# Nanobody mutations against a Salinicoccus thioesterase

The surface this nanobody covers on the Salinicoccus thioesterase is largely helical, with aromatic and acidic side chains bordered by strands and loops. The structures and effects below come from a structural model, and although plausible, none has been verified by measurement.

Target sequence: METIKTENGVVIEYPAGCGNAPRKFFLVEAVAAVLEKDGPFLEGAVTEEAQLPEIPGDIEKITMNSIITHGKDAAMECTLHFQSRASLEAGIFVTFKSAGKNVIRRVNIFRKAAE

Starting nanobody (VHH): QVQLVESGGGLVQAGGSLRLSCTASGRTDRISLMAWFRQAPGKEREFLATVTLRYGMTYYMDSVKGRFTISRDKGKNTVYLQMDSLKPEDTAVYYCTALDWNNLDKGYWGQGTQVTVSS

Predicted complex (target, then binder):
């Protein structure tokens, strides 16, 4: 696992070797941009029809356990770690507008059933 | 629109070290990732390493991992390649590249800097 820290203090862990596919590095940076509410990045990286999820303000760390890309599709298995409550496991599915441009057209999030 | 200028190449004996640098200028507001390639005479251009400018995420090809270190100067659109334990087979023209996340088909290339490793 390798790590980065957003400017607002959230730690992101991601799999070693992601840089063998630039789209995987883009997805790590996109997660960071969502957490930071980086409007300029997101304006260029997400279509208007894509509905980005509301992000809880109490996330302290995201572990991206796996990142898979194929053509216009991507999937990420993540664990969200909160300051004062139990972690949440989520599957994040992304569809890009095309294979050649990192513009996200659709995001679907599936959460592990709550305990 | 974006210009890349490499420097730091030269002649070095085997086992030695060199540090390459590359600075992007012009319309650099969309440059998010920089990388190093090399091309030896008679061979295809070879990808070596990449770094993202904002967070410094890195990736290395196995052929140089452990010997070469890529880094960037945060916020200055400058990337470095520290090359240690150089071998004669590292002799090549080394190229800096820059890439916009939003357009993977549009990349910028420097003119290259020669590295020659003598035995």
């Amino acid at each position: 696992m390798e790590t980065i820290k957003t400017e607002n203090g959230v730690v992101i862990e991601y799999p070693a070797g992601c840089g063998n596919a630039p789209r995987k590095f883009f997805l790590v940076e996109a997660v960071a941009a969502v957490l930071e509410k980086d409007g300029p990045f997101l304006e260029g990286a997400v279509t208007e029809e894509a509905q980005l999820p509301e992000i809880p303000g109490d996330i302290e760390k995201i572990t991206m356990n796996s990142i898979i890309t194929h053509g216009k599709d991507a999937a990420m298995e993540c664990t969200l770690h909160f300051q004062s409550r139990a972690s949440l496991e989520a599957g994040i599915f992304v569809t890009f507008k095309s294979a050649g441009k990192n513009v996200i057209r659709r995001v679907n999030i599936f959460r592990k059933a709550a305990e | 629109q974006v210009q890349l200028v490499e420097s730091g190449g030269g002649l070095v004996q085997a086992g030695g070290s060199l540090r390459l640098s590359c600075t992007a200028s012009g319309r650099t507001d969309r440059i998010s990732l920089m990388a190093w390639f090399r091309q030896a005479p008679g061979k295809e251009r070879e990808f070596l390493a990449t770094v993202t400018l904002r967070y410094g995420m890195t990736y290395y090809m196995d052929s140089v991992k452990g010997r070469f270190t890529i880094s960037r100067d945060k916020g200055k659109n400058t990337v470095y390649l520290q090359m240690d334990s150089l071998k004669p087979e590292d002799t090549a023209v080394y190229y800096c590249t820059a890439l916009d996340w939003n357009n993977l088909d549009k990349g910028y290339w420097g003119q290259g800097t020669q590295v020659t490793v003598s035995s």

Numbering is sequential along each chain, with no antibody scheme. At the start, the binder's CDR2 lies across target I4, Y14 and F25 and reaches the acidic E36 and D38. Its CDR3 meets target F25, F26 and the loop from G100 to N102. All mutations are in the binder, and each variant is made from and compared with the parent sequence, the best design up to that point.

## G107R

G107, in CDR3, has no steady contact with the target. Following G107R, the binder is predicted to bind more strongly, and the mutation is carried forward. The arginine makes no steady contact either. Binder Y55 shifts its hydrogen bonding from target E36 to D38 and E29, but the contacts do not explain the gain.

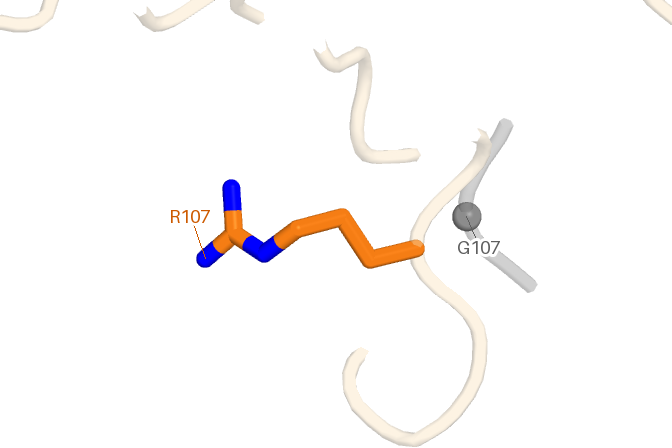
G107R, with the old side chain gray and the new one orange; target residues, blue in these close-ups, are too distant to be drawn. Only one of the repeated predictions is pictured each time, with dashes for its possible hydrogen bonds; the text follows the consensus of the predictions, so the two can differ.

## W101F

W101, in CDR3, rests on target P22, F25 and F26 and hydrogen bonds to E29. Judged against the parent sequence, W101F confers diminished predicted binding and is dropped. Phenylalanine keeps the packing but lacks the indole NH, so losing the bond to target E29 may be the cost in this setting.

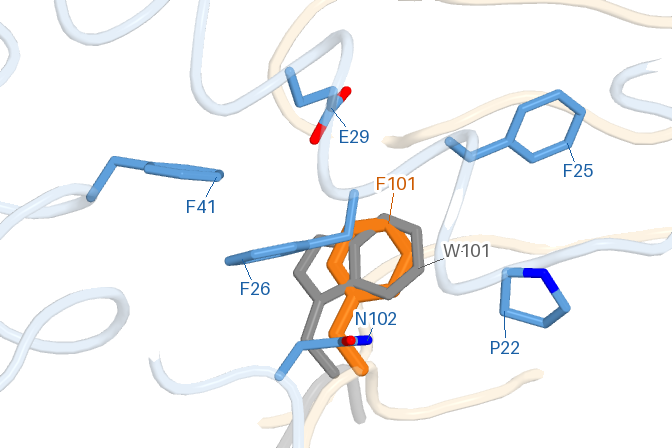
W101F with target P22, F25, F26, E29, F41 and N102.

## G56Y

G56, in CDR2, only grazes target E29. G56Y is worth a look, because it leaves predicted binding about where it was. The tyrosine finds no steady partner, which suggests that bulk here adds little. The parent sequence stays.

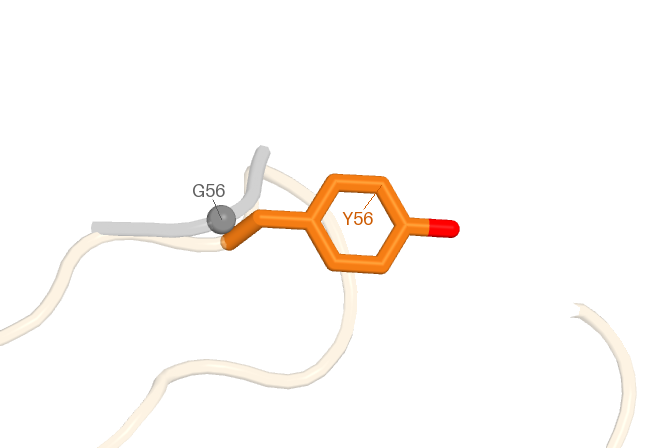
G56Y, with no target residue near enough to draw.

## N102G and N103L

Both CDR3 asparagines lightly brush the target's loop around G100. When introduced together, N102G and N103L impair predicted binding and are dropped. Binder L103 leans on target K101 without answering its charge, while the glycine offers no side chain and may loosen CDR3. Either could be responsible.

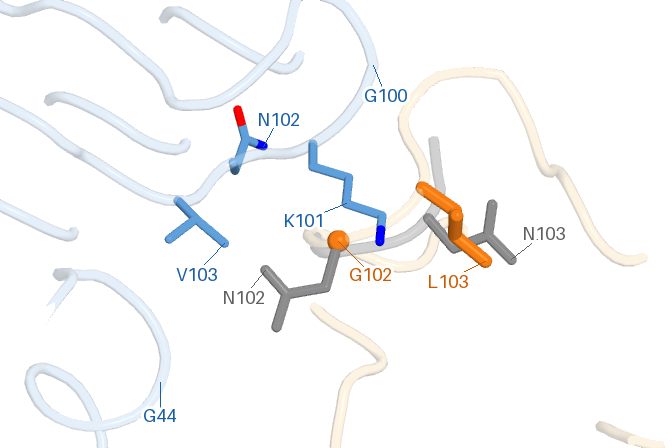
N102G and N103L with target G44, G100, K101, N102 and V103.

## T52R and T58S

In CDR2, T52 sits against target F25 and hydrogen bonds to E29, while T58 skims F25. The T52R/T58S variant's predicted binding is far weaker than that of the parent sequence, and it is discarded. The model cannot place it reliably. Arginine may be too long for the threonine's site, though the two mutations are not separated.

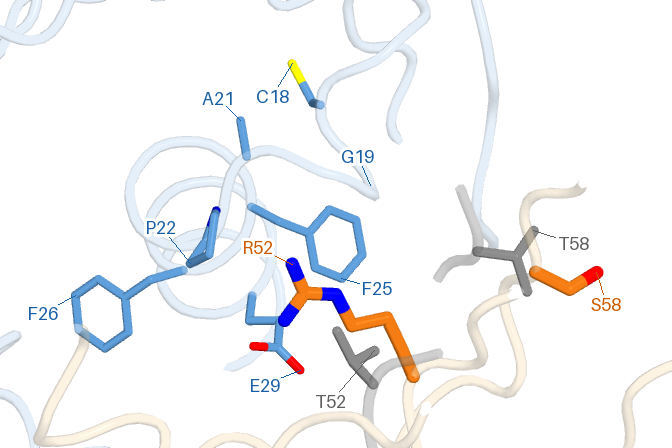
T52R and T58S with target C18, G19, A21, P22, F25, F26 and E29.

## L104W

L104, in CDR3, forms a backbone hydrogen bond with target G100. Following L104W, the binder is expected to bind more weakly, so leucine stays. The tryptophan covers target P22 and G100 to N102, but the backbone bond goes and binder W101 leaves target P22, F25 and F26. The large ring seems to displace more useful contacts than it supplies.

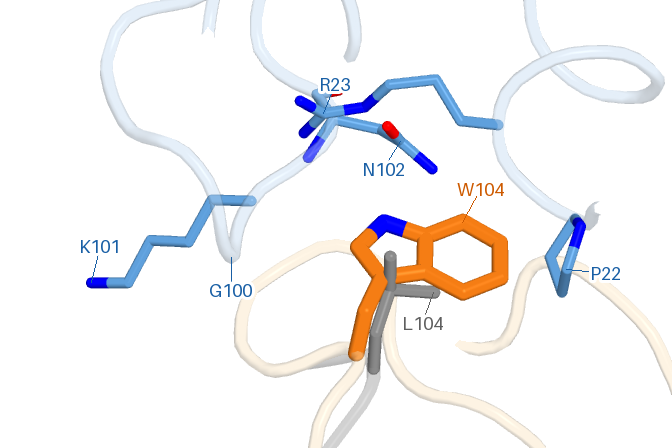
L104W with target P22, R23, G100, K101 and N102.

## W101F and N103D

Binder W101 lies on target P22, F25 and F26 and bonds to E29, while binder N103 just reaches target G100. Judged against the parent sequence, W101F with N103D confers improved predicted binding, and both are kept. Binder D103 forms a salt bridge with target K101, and binder F101 moves onto target F41, G44 and A45. Since W101F alone fares worse, the aspartate makes the difference, probably by anchoring CDR3 to the lysine. Whether it needs the phenylalanine is untested.

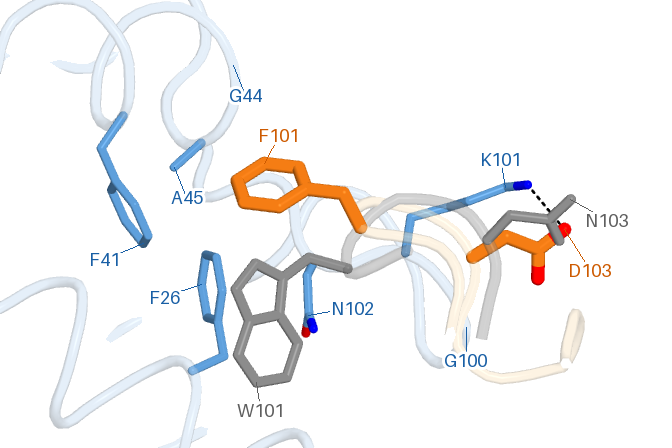
W101F and N103D with target F26, F41, G44, A45, G100, K101 and N102.

## Y55F and G56D

In CDR2, Y55 lies against target E29, A32 and E36 and hydrogen bonds to E36 and D38, whereas G56 has no steady contact. Y55F with G56D merits a look, because it hardly moves predicted binding. Binder F55 rests on target I4, E29 and A32, and the aspartate finds no partner. Packing may make up for the lost hydroxyl. Neither mutation is kept.

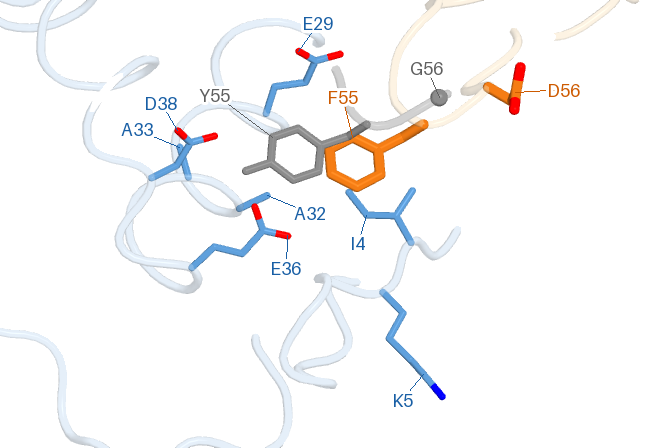
Y55F and G56D with target I4, K5, E29, A32, A33, E36 and D38.

## R54P and Y55V

Binder R54 pairs with target D38 and leans on F41, next to binder Y55 on the target's acidic helix. When introduced into this binder, R54P and Y55V severely impair predicted binding and are discarded. No dependable pose emerges. The pair removes a positive charge and a ring, and proline constrains the backbone, any of which might unsettle CDR2.

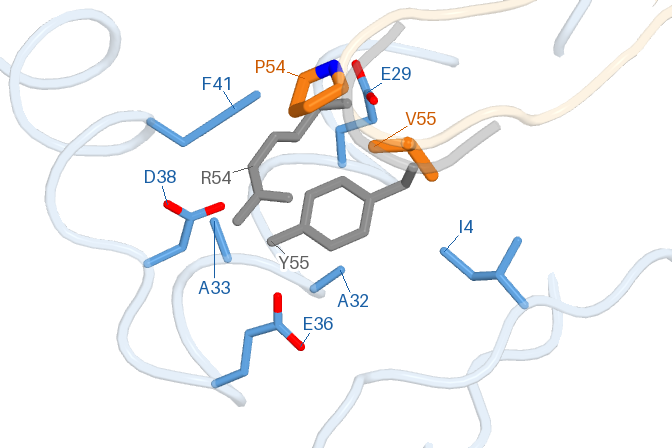
R54P and Y55V, laid onto the earlier design's pose, with target I4, E29, A32, A33, E36, D38 and F41.

## Y55F and M57V

Alongside binder Y55 and its bonds to target E36 and D38, the CDR2 residue M57 nestles among target I4, Y14, F25, V28 and E29. For the Y55F/M57V variant, predicted binding is far weaker than for the parent sequence, which stays. Valine reaches the same residues except E29, so the contacts say little about the size of the loss. Y55F is tolerated alongside G56D, which casts suspicion on valine: short and branched, it may fill this hydrophobic site poorly.

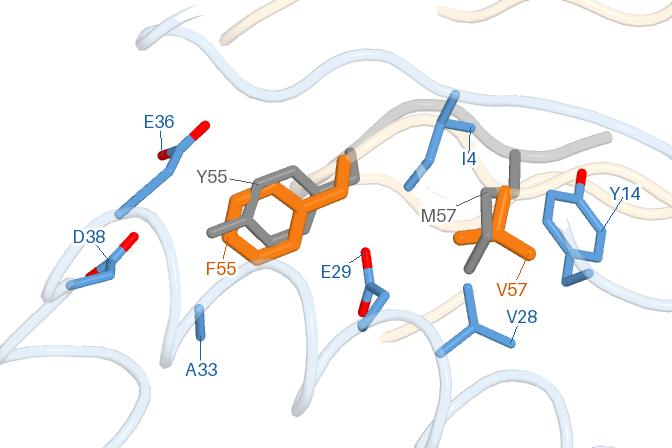
Y55F and M57V with target I4, Y14, V28, E29, A33, E36 and D38.

## Y55H and M57N

Binder Y55 spans target E29, A32 and E36, and binder M57 occupies the hydrophobic site by target Y14. Following Y55H and M57N, the binder is predicted to bind far more weakly, and both are dropped. The model settles on no clear pose. A polar amide plausibly suits the methionine's nonpolar surroundings badly, though this pair alone cannot assign the loss.

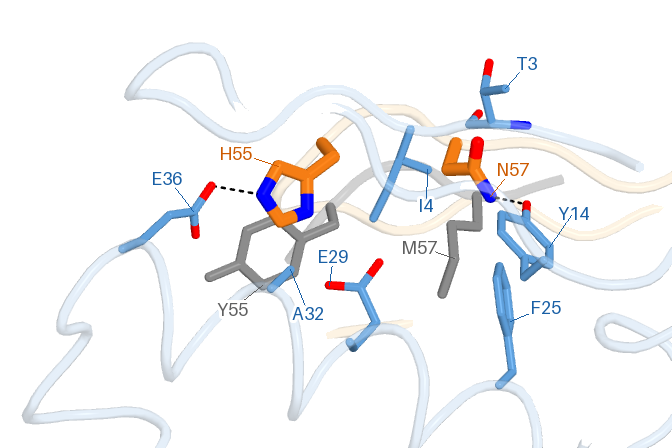
Y55H and M57N with target T3, I4, Y14, F25, E29, A32 and E36.

## Y59D

Y59, in CDR2, covers target G19, N20 and F25 and hydrogen bonds to N20. Judged against the parent sequence, Y59D confers little change in predicted binding and is not kept. The aspartate hydrogen bonds to the backbone of target G17, C18 and G19. Exposed backbone NH groups suit a carboxylate, which may offset the lost ring.

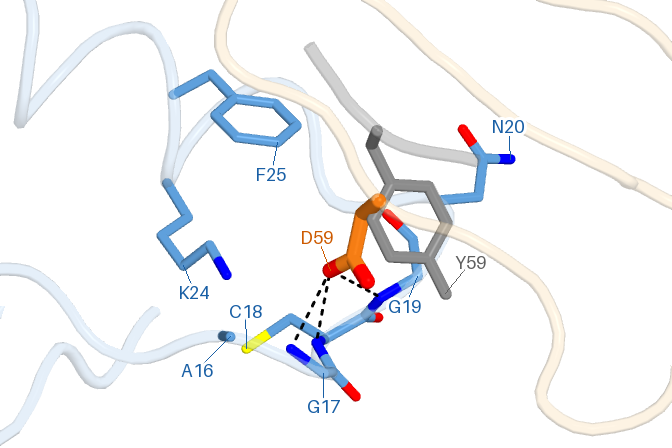
Y59D with target A16, G17, C18, G19, N20, K24 and F25.

## Y55H

Binder Y55 packs along target E29, A32 and E36, bonding to E36 and D38. Y55H is worth examining, because predicted binding stays about level. Histidine touches target I4 and hydrogen bonds to E29 and E36, apparently an adequate substitute. This implicates M57N in the Y55H/M57N result. The parent sequence is unchanged.

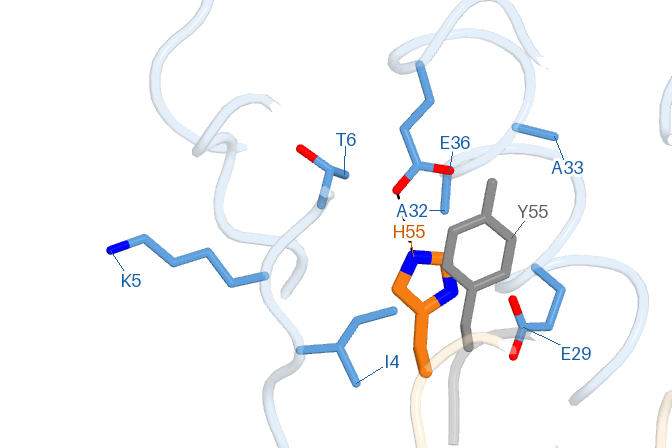
Y55H with target I4, K5, T6, E29, A32, A33 and E36.

## N102S

Binder N102 hydrogen bonds to the backbones of target G44 and target N102 and touches target V103. When introduced into this binder, N102S impairs predicted binding and is dropped. Serine loses these contacts and merely brushes the target loop, probably because it is too short to reach target G44.

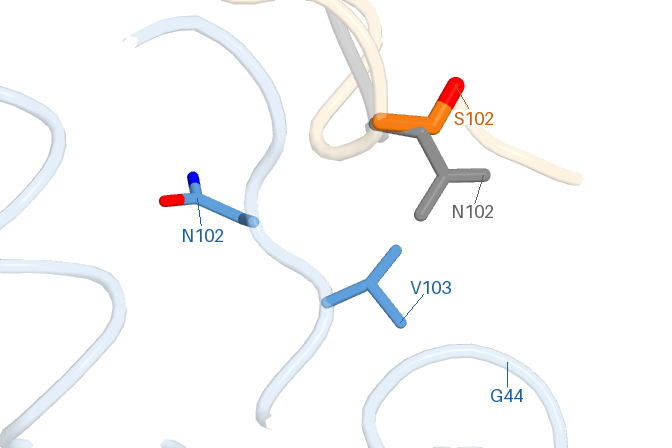
N102S with target G44, N102 and V103.

## Y55W and D103Q

Binder Y55 bonds to target E36 and D38, and binder D103 pairs with target K101. The Y55W/D103Q variant has far weaker predicted binding than the parent sequence and is discarded. Tryptophan spreads over target I4, T6, E29, A32 and E36 without the tyrosine's hydrogen bonds, and neutral glutamine gives up the salt bridge. The lost charge is a likely cause, but the larger ring may contribute.

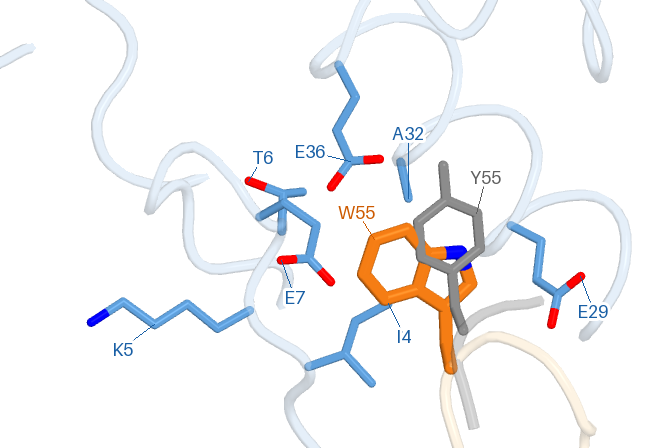
Y55W with target I4, K5, T6, E7, E29, A32 and E36.

## Y55F and N102Y

Binder Y55 hydrogen bonds to target E36 and D38, and binder N102 to the backbone of target G44. Following Y55F and N102Y, the binder is predicted to bind more strongly, and both are carried forward. Binder F55 settles on target I4, E29 and A32. Binder Y102 lies against target G44 and keeps the backbone bond to target N102. A glycine leaves room for a ring to approach closely, which may explain the gain, although N102Y is not tested alone.

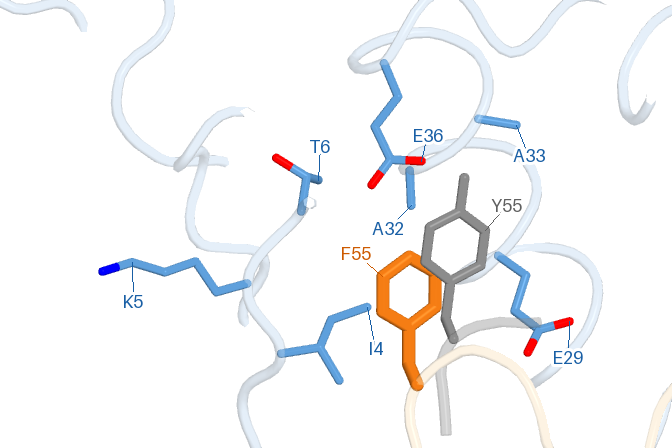
Y55F with target I4, K5, T6, E29, A32, A33 and E36.

## L99Y

L99, in CDR3, touches target P22. Judged against the parent sequence, L99Y confers diminished predicted binding, so leucine stays. Tyrosine touches the same proline, while binder L104 loses its packing against target G100. The larger ring may nudge CDR3, but the contacts give no clear reason.

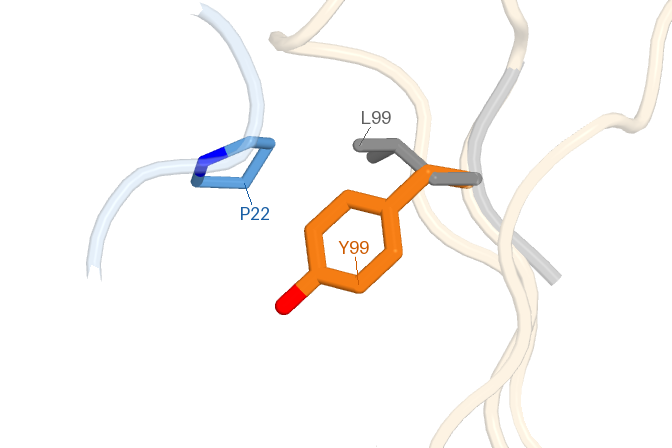
L99Y with target P22.

## S32E

S32, in CDR1, makes only glancing contact with target E29. S32E deserves a look, because it improves predicted binding, and it is kept. The glutamate lies against target E29, an approach of like charges that would normally be unfavorable. Meanwhile binder F101 gains contact with target E29, and binder Y102 with target F26 and A45. The benefit may come indirectly from better seating of CDR3.

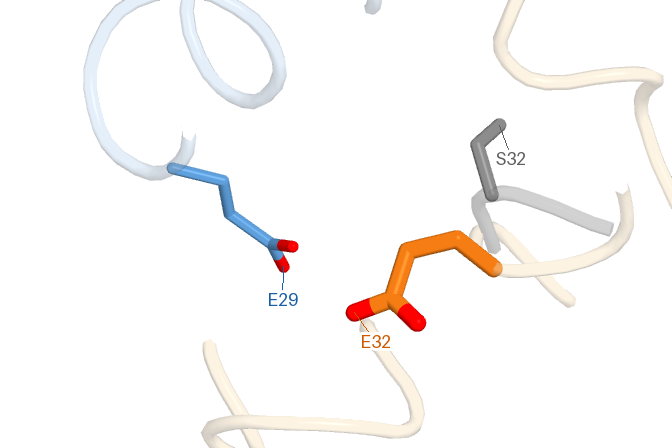
S32E with target E29.

## F55K and M57W

Binder F55 rests on target I4, E29 and A32, beside binder M57 in its hydrophobic site. When introduced together, F55K and M57W sharply impair predicted binding and are discarded. Lysine forms salt bridges with target E7 and E36, while binder R54 loses its own to E36. Tryptophan takes over the phenylalanine's partners and misses target Y14, F25 and V28. It may be too large for the methionine's site, and the new charge pairs evidently do not compensate.

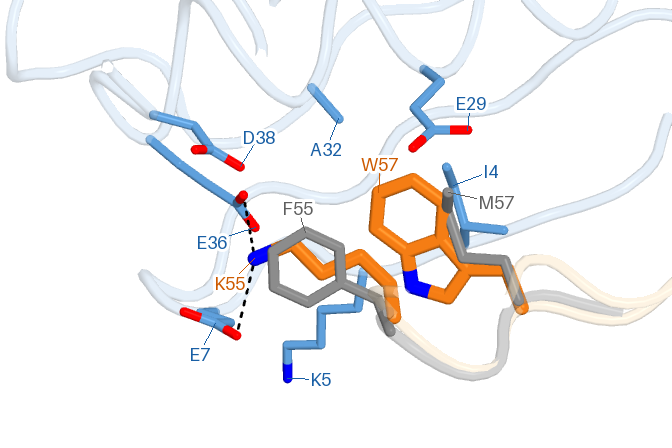
F55K and M57W, with the old binder laid onto the new pose, near target I4, K5, E7, E29, A32, E36 and D38.

## The resulting design

The best design carries S32E, Y55F, W101F, N102Y, N103D and G107R. Its modelled interface is confident, and its predicted binding is far stronger than that of the starting nanobody.

Final sequence: QVQLVESGGGLVQAGGSLRLSCTASGRTDRIELMAWFRQAPGKEREFLATVTLRFGMTYYMDSVKGRFTISRDKGKNTVYLQMDSLKPEDTAVYYCTALDFYDLDKRYWGQGTQVTVSS

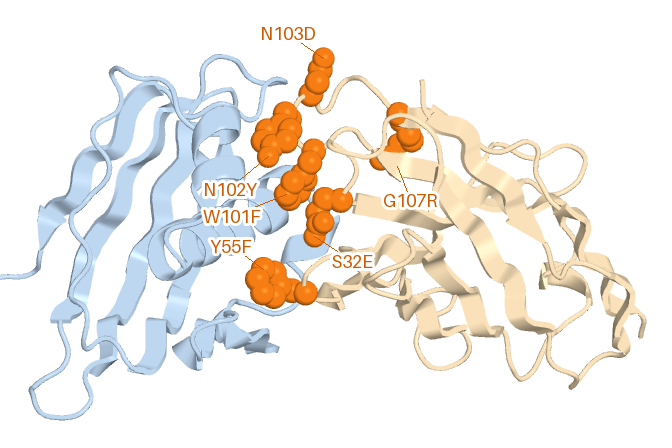
The whole final complex, target pale blue and binder pale orange, with side chains that differ from the start as orange spheres.

## What the predictions favor on this target

In CDR2, the predictions favor flexible, nonpolar M57 among target I4, Y14, F25 and V28. Every variant replacing it fares far worse, though each carries a second mutation. Binder position 55 accepts a modest ring, whether phenylalanine, tyrosine or histidine. Small T52 against target F25 and positive R54 facing target E36 and D38 are best retained, again on evidence from paired mutations. Binder positions 56 and 59 appear more forgiving.

In CDR3, the model favors an acid at 103 opposite target K101, together with aromatic residues at 101 and 102 over target F25, F26, F41, G44 and A45. Leucine suits binder positions 99 and 104, the latter holding a backbone bond to target G100. Binder E32 and R107 also help the prediction, for reasons their own contacts do not reveal.

The predictions argue against large rings at binder positions 99 and 104, very small residues at 102, and giving up either the charge at 103 or the methionine at 57. Added contacts are a poor bargain when they displace those already holding the loops in place.